The target is a putative nucleotidyltransferase from Bacteroidota.

Target sequence: MLTQSQIDIIIDAMKPFNPTKIGVFGSVARNEATKSSDIDILYQFKNTIGLFKLIGLKQDLEKKLNKKVDLVSEKYINPKLKPYILNDLNIIYGNE

Starting minibinder: SLEELFKELFEDEEEYREFVEWFRRKVTSKGNREKVTKELLRLAASNYGGEAAEVFLREVLKL

Co-folded model of the target and the binder:
């Protein structure tokens, strides 16, 4: 499970991009994470940001959290996986 | 079209040039090319329209 400090880091880093939703899923959301586990983040922004800005965000989060971060847009999520990801999703910012 | 994909992935030509320069710097380190490429294509597919973004980036980066 993420600490409140880690949650605050994620929200603060993503706020400049006007998120409507941020959640965590995968092993972290199920409290099954190990030291080497990625942090899986599902997000929705008001407006799509460009790829290079998204790369910058991913790298910034990885530096601040000292863990690998995977970013997934709710808009482009694989429809076959969406129910499973949403079932695991722990919302940390915005509407459920 | 390539123009539509470009606009979806990049805000303008300056951002595109900065992205290409960033990619080149990342892959000059031996051992990083395959990992950087894999992570980049996965990120693009998960955030910008799936397979089309991946195919476009393979063309642009000559992968």
């Amino acid at each position: 499970m993420l600490t409140q400090s880690q949650i605050d880091i994620i929200i603060d880093a993503m706020k400049p991009f006007n998120p409507t939703k941020i959640g965590v899923f995968g092993s972290v959301a199920r409290n099954e994470a190990t030291k080497s586990s990625d942090i899986d983040i599902l997000y929705q922004f008001k407006n799509t940001i460009g790829l290079f800005k998204l790369i910058g965000l991913k790298q910034d989060l990885e530096k601040k959290l000292n863990k690998k971060v995977d970013l997934v847009s709710e808009k482009y999520i694989n429809p076959k996986l969406k129910p499973y990801i949403l079932n695991d999703l722990n919302i940390i910012y915005g509407n459920e | 079209s390539l123009e539509e994909l470009f606009k979806e992935l990049f805000e303008d030509e300056e951002e595109y040039r900065e992205f290409v320069e960033w990619f080149r710097r990342k892959v000059t380190s031996k051992g990083n090319r395959e990992k950087v490429t894999k992570e980049l294509l996965r990120l693009a597919a998960s955030n910008y329209g799936g397979e089309a973004a991946e195919v476009f980036l393979r063309e642009v980066l000559k992968l």

Every structure and change in binding described here is computed by a model, not measured.

Q: Should I expect E18I/K26H/G49Y to boost binding?

A: No, expect a steep decline. In the starting design, our template, Glu18 rests against the target's Phe52, while Lys26 and Gly49 only graze target Gln59 and Tyr76. The mutant cannot be placed reliably on the target, and no single mutation can be blamed.

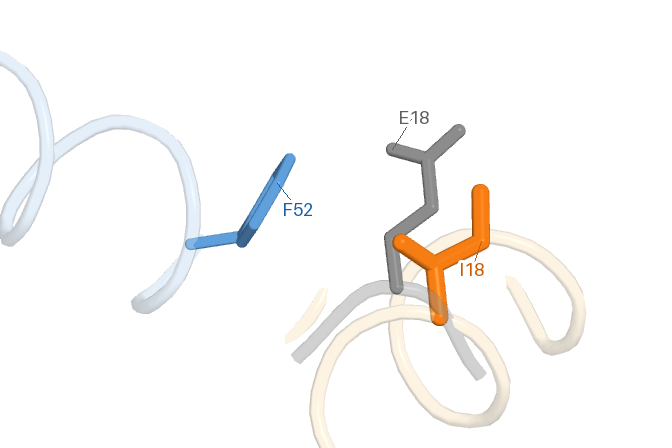
E18I is shown beside target Phe52, with the old side chain in gray, the new one in orange and the target in blue. Only one of the repeated predictions is pictured each time, with dashes for its possible hydrogen bonds; the text goes by what most predictions agree on, which may be fewer bonds.

Q: I only have budget for designs that improve binding. Does W22T qualify?

A: It doesn't; predicted binding falls sharply. Trp22, on the binder's second helix, covers Phe52 and Ile55 on a target helix. With threonine, no dependable complex emerges, probably because so small a side chain cannot replace the broad ring over that hydrophobic surface.

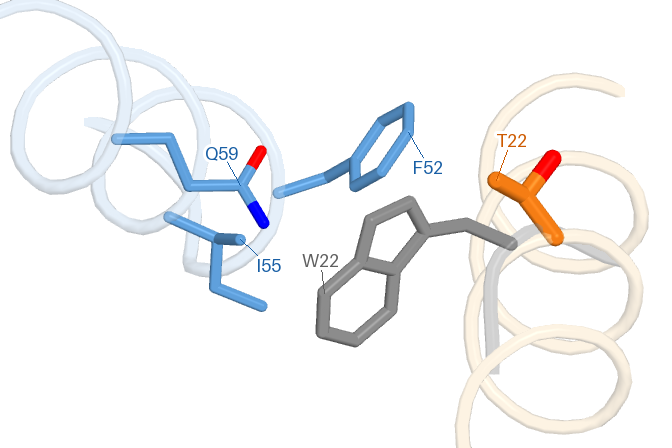
W22T is overlaid on the template's pose, near target Phe52, Ile55 and Gln59.

Q: Could you tell me whether F19N improves affinity?

A: No, modelled affinity drops. Phe19, on the same binder helix, nestles against target Leu51, Phe52 and Ile55. Asparagine leaves the binding mode uncertain, plausibly because a polar amide finds few hydrogen-bond partners among these oily side chains.

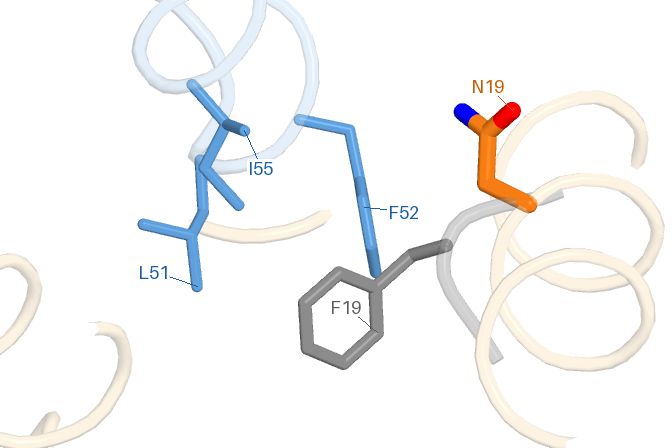
F19N appears with target Leu51, Phe52 and Ile55.

Q: Is E8G/L40F/R42T likely to boost binding?

A: No, expect little change, so the template stays. The binder gives up Glu8's hydrogen bond to target Tyr76 and Arg42's salt bridge to target Asp70. At its position 40, phenylalanine keeps leucine's contact with target Ile55 but not Leu51. Elsewhere, binder Phe10 and Glu15 pick up contacts with target Phe52. Either the lost polar links matter little, or the gains offset them.

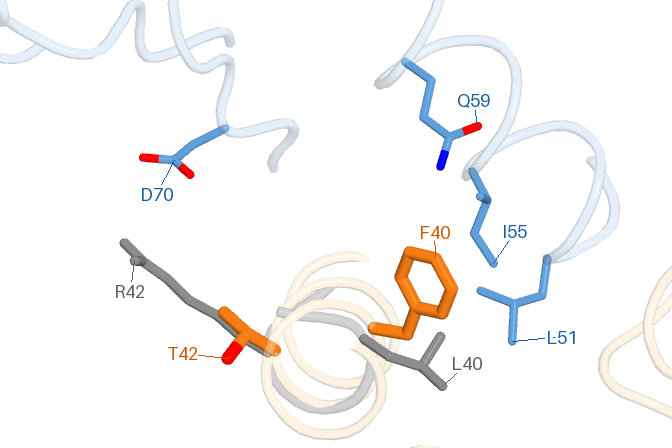
L40F and R42T are drawn with target Leu51, Ile55, Gln59 and Asp70.

Q: My budget covers only improvements. Does E11W/E18Y/N47L qualify?

A: It doesn't; computed binding goes far down, and no trustworthy pose remains. In the template, Glu11 forms a salt bridge with target Lys53, and Glu18 meets target Phe52. Asn47, on the binder's third helix, hydrogen-bonds to the target's Tyr43 and the backbone of its Leu71 and Ser73. Leucine's side chain cannot make such bonds, though the other mutations may share the blame.

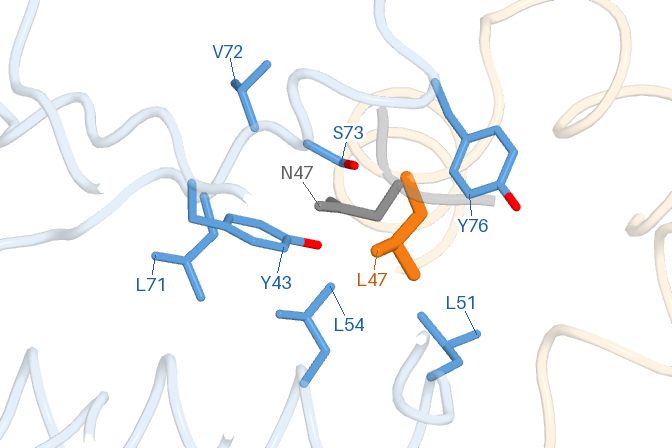
N47L is shown among target residues including Tyr43, Leu54, Leu71 and Ser73.

Q: Would you tell me whether N47Y improves affinity?

A: No, predicted affinity drops heavily. Besides making hydrogen bonds, the binder's Asn47 fits against target Tyr43, Leu54 and Ser73. Tyrosine yields no credible placement. It can hydrogen-bond too, but its hydroxyl sits at the end of a bulky ring and presumably cannot stand in for a compact amide.

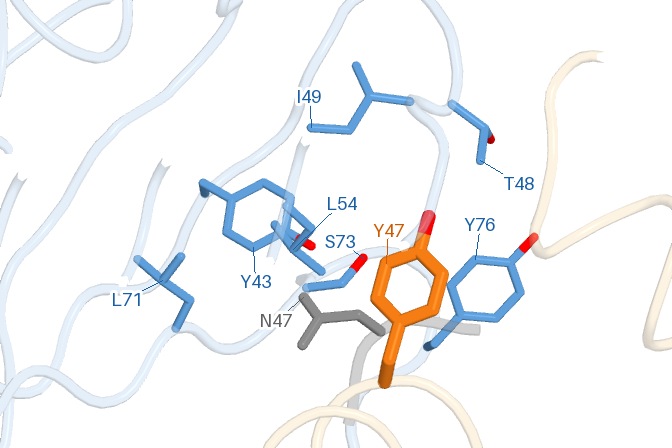
N47Y appears near target Tyr43, Leu54, Leu71, Ser73 and Tyr76.

Q: Should I expect a boost from F19I/K26Y/G49L?

A: No, expect a large decline, with the interface unresolved. The binder loses the Phe19 ring that lies against target Leu51, Phe52 and Ile55, and takes on bulky groups at two marginal contacts. Replacing its Gly49 might also strain a loop, but these effects cannot be separated.

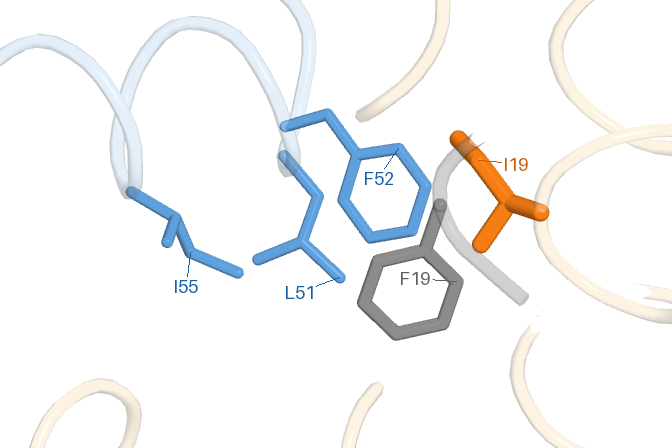
F19I is drawn beside target Leu51, Phe52 and Ile55.

Q: If I can pay only for tighter binding, does N47D qualify?

A: It doesn't; modelled binding is much weaker, and the binder finds no convincing position. Aspartate is nearly the shape of asparagine, so size alone seems not to be the issue. It is negatively charged and lacks the amide's hydrogen-bond donor, which likely makes it a poor partner for the backbone of target Leu71 and Ser73.

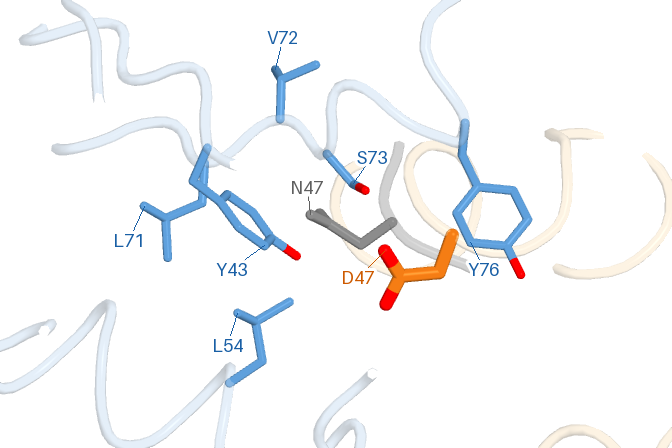
N47D is overlaid on the template's pose, near target Tyr43, Leu71 and Ser73.

Q: May I ask whether E11A/L43A/Y48R improves affinity?

A: No, computed affinity plunges, and the new contacts cannot be read with confidence. The mutations remove Glu11's charge opposite target Lys53 and shorten Leu43, which leans on target Leu54, Ile55 and Lys58. They also put a charge where binder Tyr48 meets target Leu51 and Leu54. Any of these could be costly.

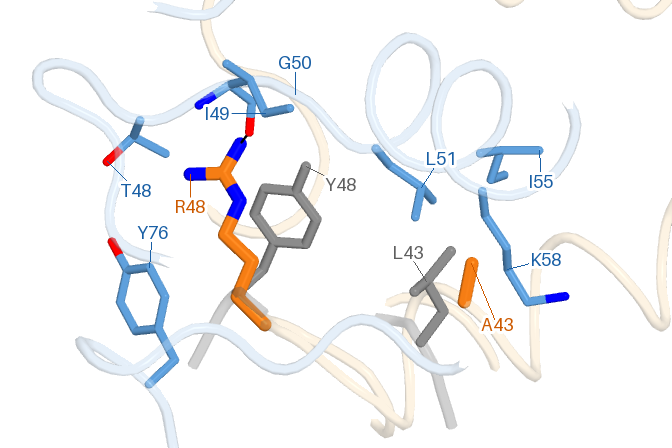
Y48R and L43A are shown with target residues including Ile49, Leu51, Ile55 and Lys58.

Q: Should I expect N47F to boost binding?

A: No, expect a severe decline, again without a reliable pose. Phenylalanine offers hydrophobic surface but none of the amide's hydrogen bonds to the target. Since tyrosine and aspartate also fare badly, binder position 47 appears to need both asparagine's size and its bonding pattern.

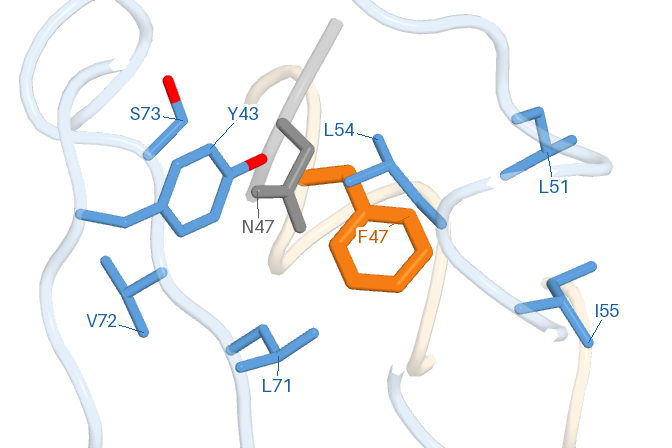
N47F appears among target Tyr43, Leu54, Leu71, Val72 and Ser73.

Q: I can fund only improved binders. Does Y48L qualify?

A: It qualifies; predicted binding goes up greatly, and this design becomes the template. Tyr48, ending the binder's third helix, lies along target Thr48 through Leu51 and against Leu54, hydrogen-bonding to the backbone of Ile49, Gly50 and Leu51. Leucine keeps only the packing with Leu51 and Leu54. Meanwhile binder Phe10 and Glu15 engage target Phe52, and binder Asn47 settles against target Leu71, although some other contacts lapse. A smaller hydrophobic group may let the whole binder seat better, outweighing the lost hydrogen bonds.

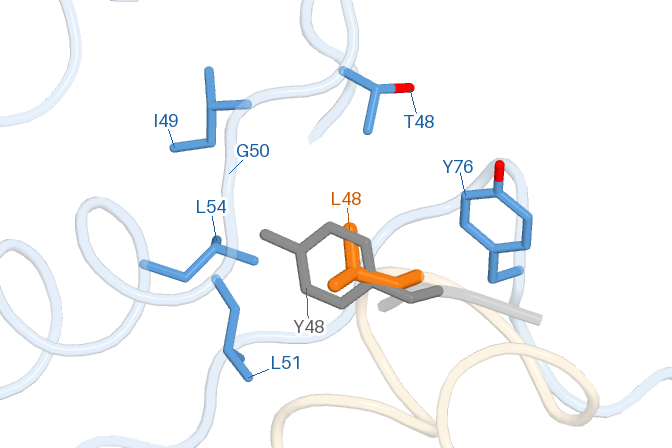
Y48L is drawn with target Thr48, Ile49, Gly50, Leu51, Leu54 and Tyr76.

Q: Could you say whether L2Y/E18L/F56V improves affinity?

A: No, modelled affinity is about steady, and the Y48L template stays. Binder position 2 has no lasting contact before or after, and Leu18 touches target Phe52 as glutamate does. Shrinking Phe56 to valine nearly removes its contact with target Leu51, while binder Leu40 gains one there, perhaps compensating.

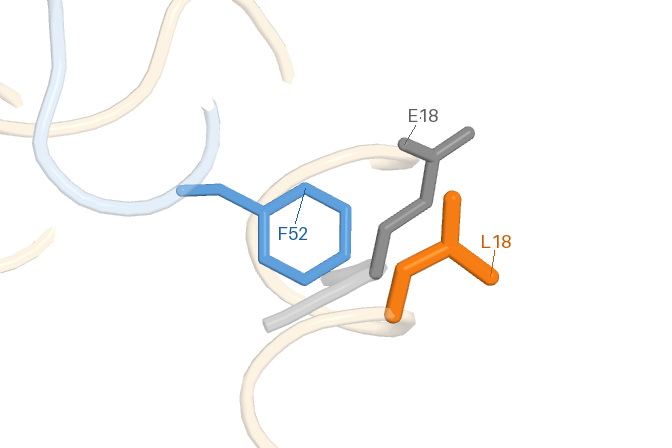
E18L, one mutation in this design, is shown beside target Phe52.

Q: Should I expect E18L alone to boost binding?

A: No, expect a marked decline, far below the template. Leu18 still meets target Phe52, but binder Phe10 loses that residue, and binder Glu11 and Glu15 lose hydrogen bonds to the target backbone. Those bonds also vanish in the previous design, so the contacts do not clearly explain the difference. The effect of this mutation seems to depend on its companions.

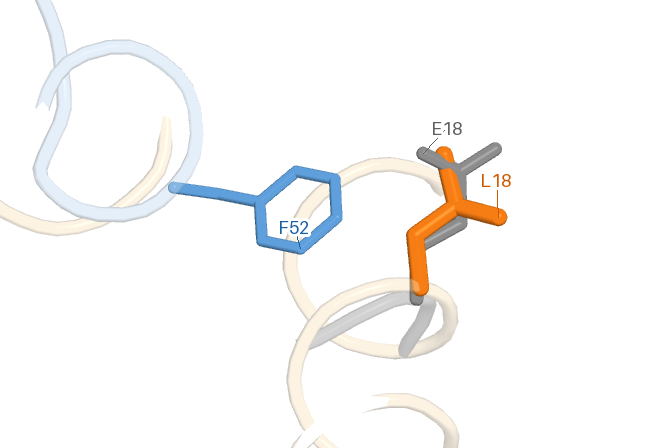
E18L alone is shown beside target Phe52.

Q: With money only for gains in binding, does L40Y make the cut?

A: It doesn't; predicted binding goes down. Tyrosine keeps Leu40's contact with target Ile55, but the surroundings shift. Binder Glu39 gains a salt bridge to target Lys58, among other additions, while binder Phe10 leaves target Leu51 and binder Glu11 loosens from target Gly50 and Lys53. The larger side chain may nudge the binder into a poorer fit.

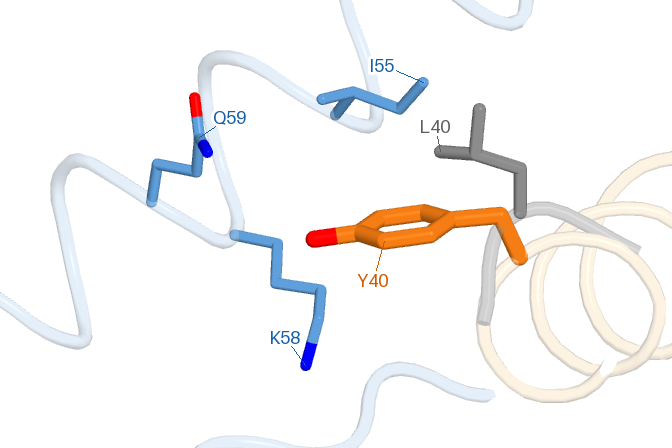
L40Y appears with target Ile55, Lys58 and Gln59.

Q: Would you tell me whether L5A/E8R/E11P improves affinity?

A: Yes, computed affinity improves greatly, and these mutations join Y48L in the template. Binder position 5 makes no stable contact either way. Arg8 lies against target Tyr76, where the preceding template's glutamate has no steady partner. Pro11 rests on target Gly50, giving up glutamate's hydrogen bond there and its salt bridge to target Lys53, which now pairs with binder Glu15. Proline may stiffen the loop, and arginine often stacks well on aromatic rings, but no mutation can be credited alone.

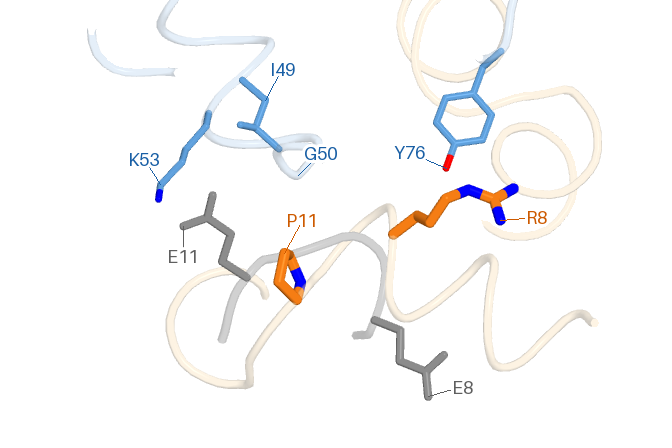
E11P and E8R are drawn with target Ile49, Gly50, Lys53 and Tyr76.

Q: Is L9A/N32S/S46R likely to boost binding?

A: No, expect a decline. Binder Arg46 keeps serine's backbone hydrogen bond to target Ser73 and adds a salt bridge with Asp70 and packing with Val72. Binder Ala9 keeps its backbone bond to target Leu51 but loses leucine's packing there, and position 32 remains without a steady contact. The lost hydrophobic cover may outweigh the additions, though the mutations are not tested separately.

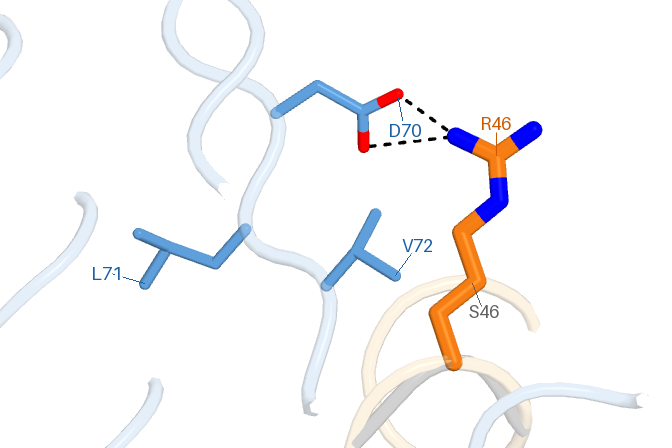
S46R is shown with target Asp70, Leu71 and Val72.

The best design overall carries L5A/E8R/E11P/Y48L. Its interface is modelled with confidence, and it is predicted to bind far better than the start.

Final sequence: SLEEAFKRLFPDEEEYREFVEWFRRKVTSKGNREKVTKELLRLAASNLGGEAAEVFLREVLKL

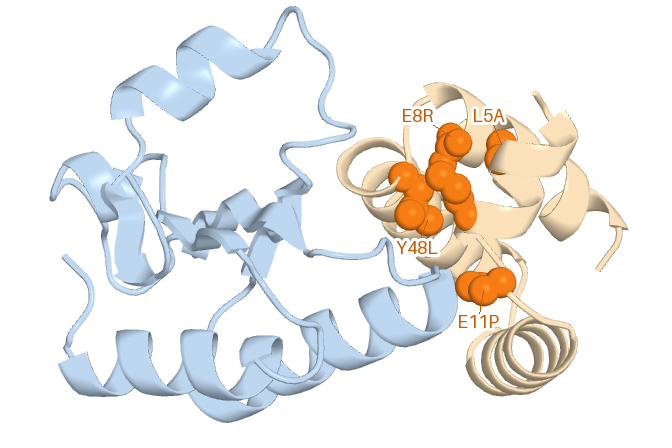
The final complex shows the target in pale blue and the binder in pale orange, with side chains that differ from the start as orange spheres.

The predictions favor a binder that covers the target's hydrophobic Leu51, Phe52, Leu54 and Ile55. That means aromatic rings at binder positions 19 and 22 and a compact leucine at 48, supported by Leu9, Phe10, Leu40 and Leu43. Beside this patch they favor asparagine at binder position 47, bonding to the target's Tyr43 and Leu71 backbone, while the backbones of binder residues 9 and 46 pair with target Leu51 and Ser73. At the rim, the binder's Arg8 and Pro11 are favored as a set with Ala5, with Glu15 facing target Lys53.

On the binder, they disfavor small polar side chains at 19 or 22, rings or a negative charge at 47, tyrosine at 40, and leucine at 18 on its own. Extra hydrogen bonds or salt bridges are no assurance of better predicted binding, and how the side chains fit together appears to matter more.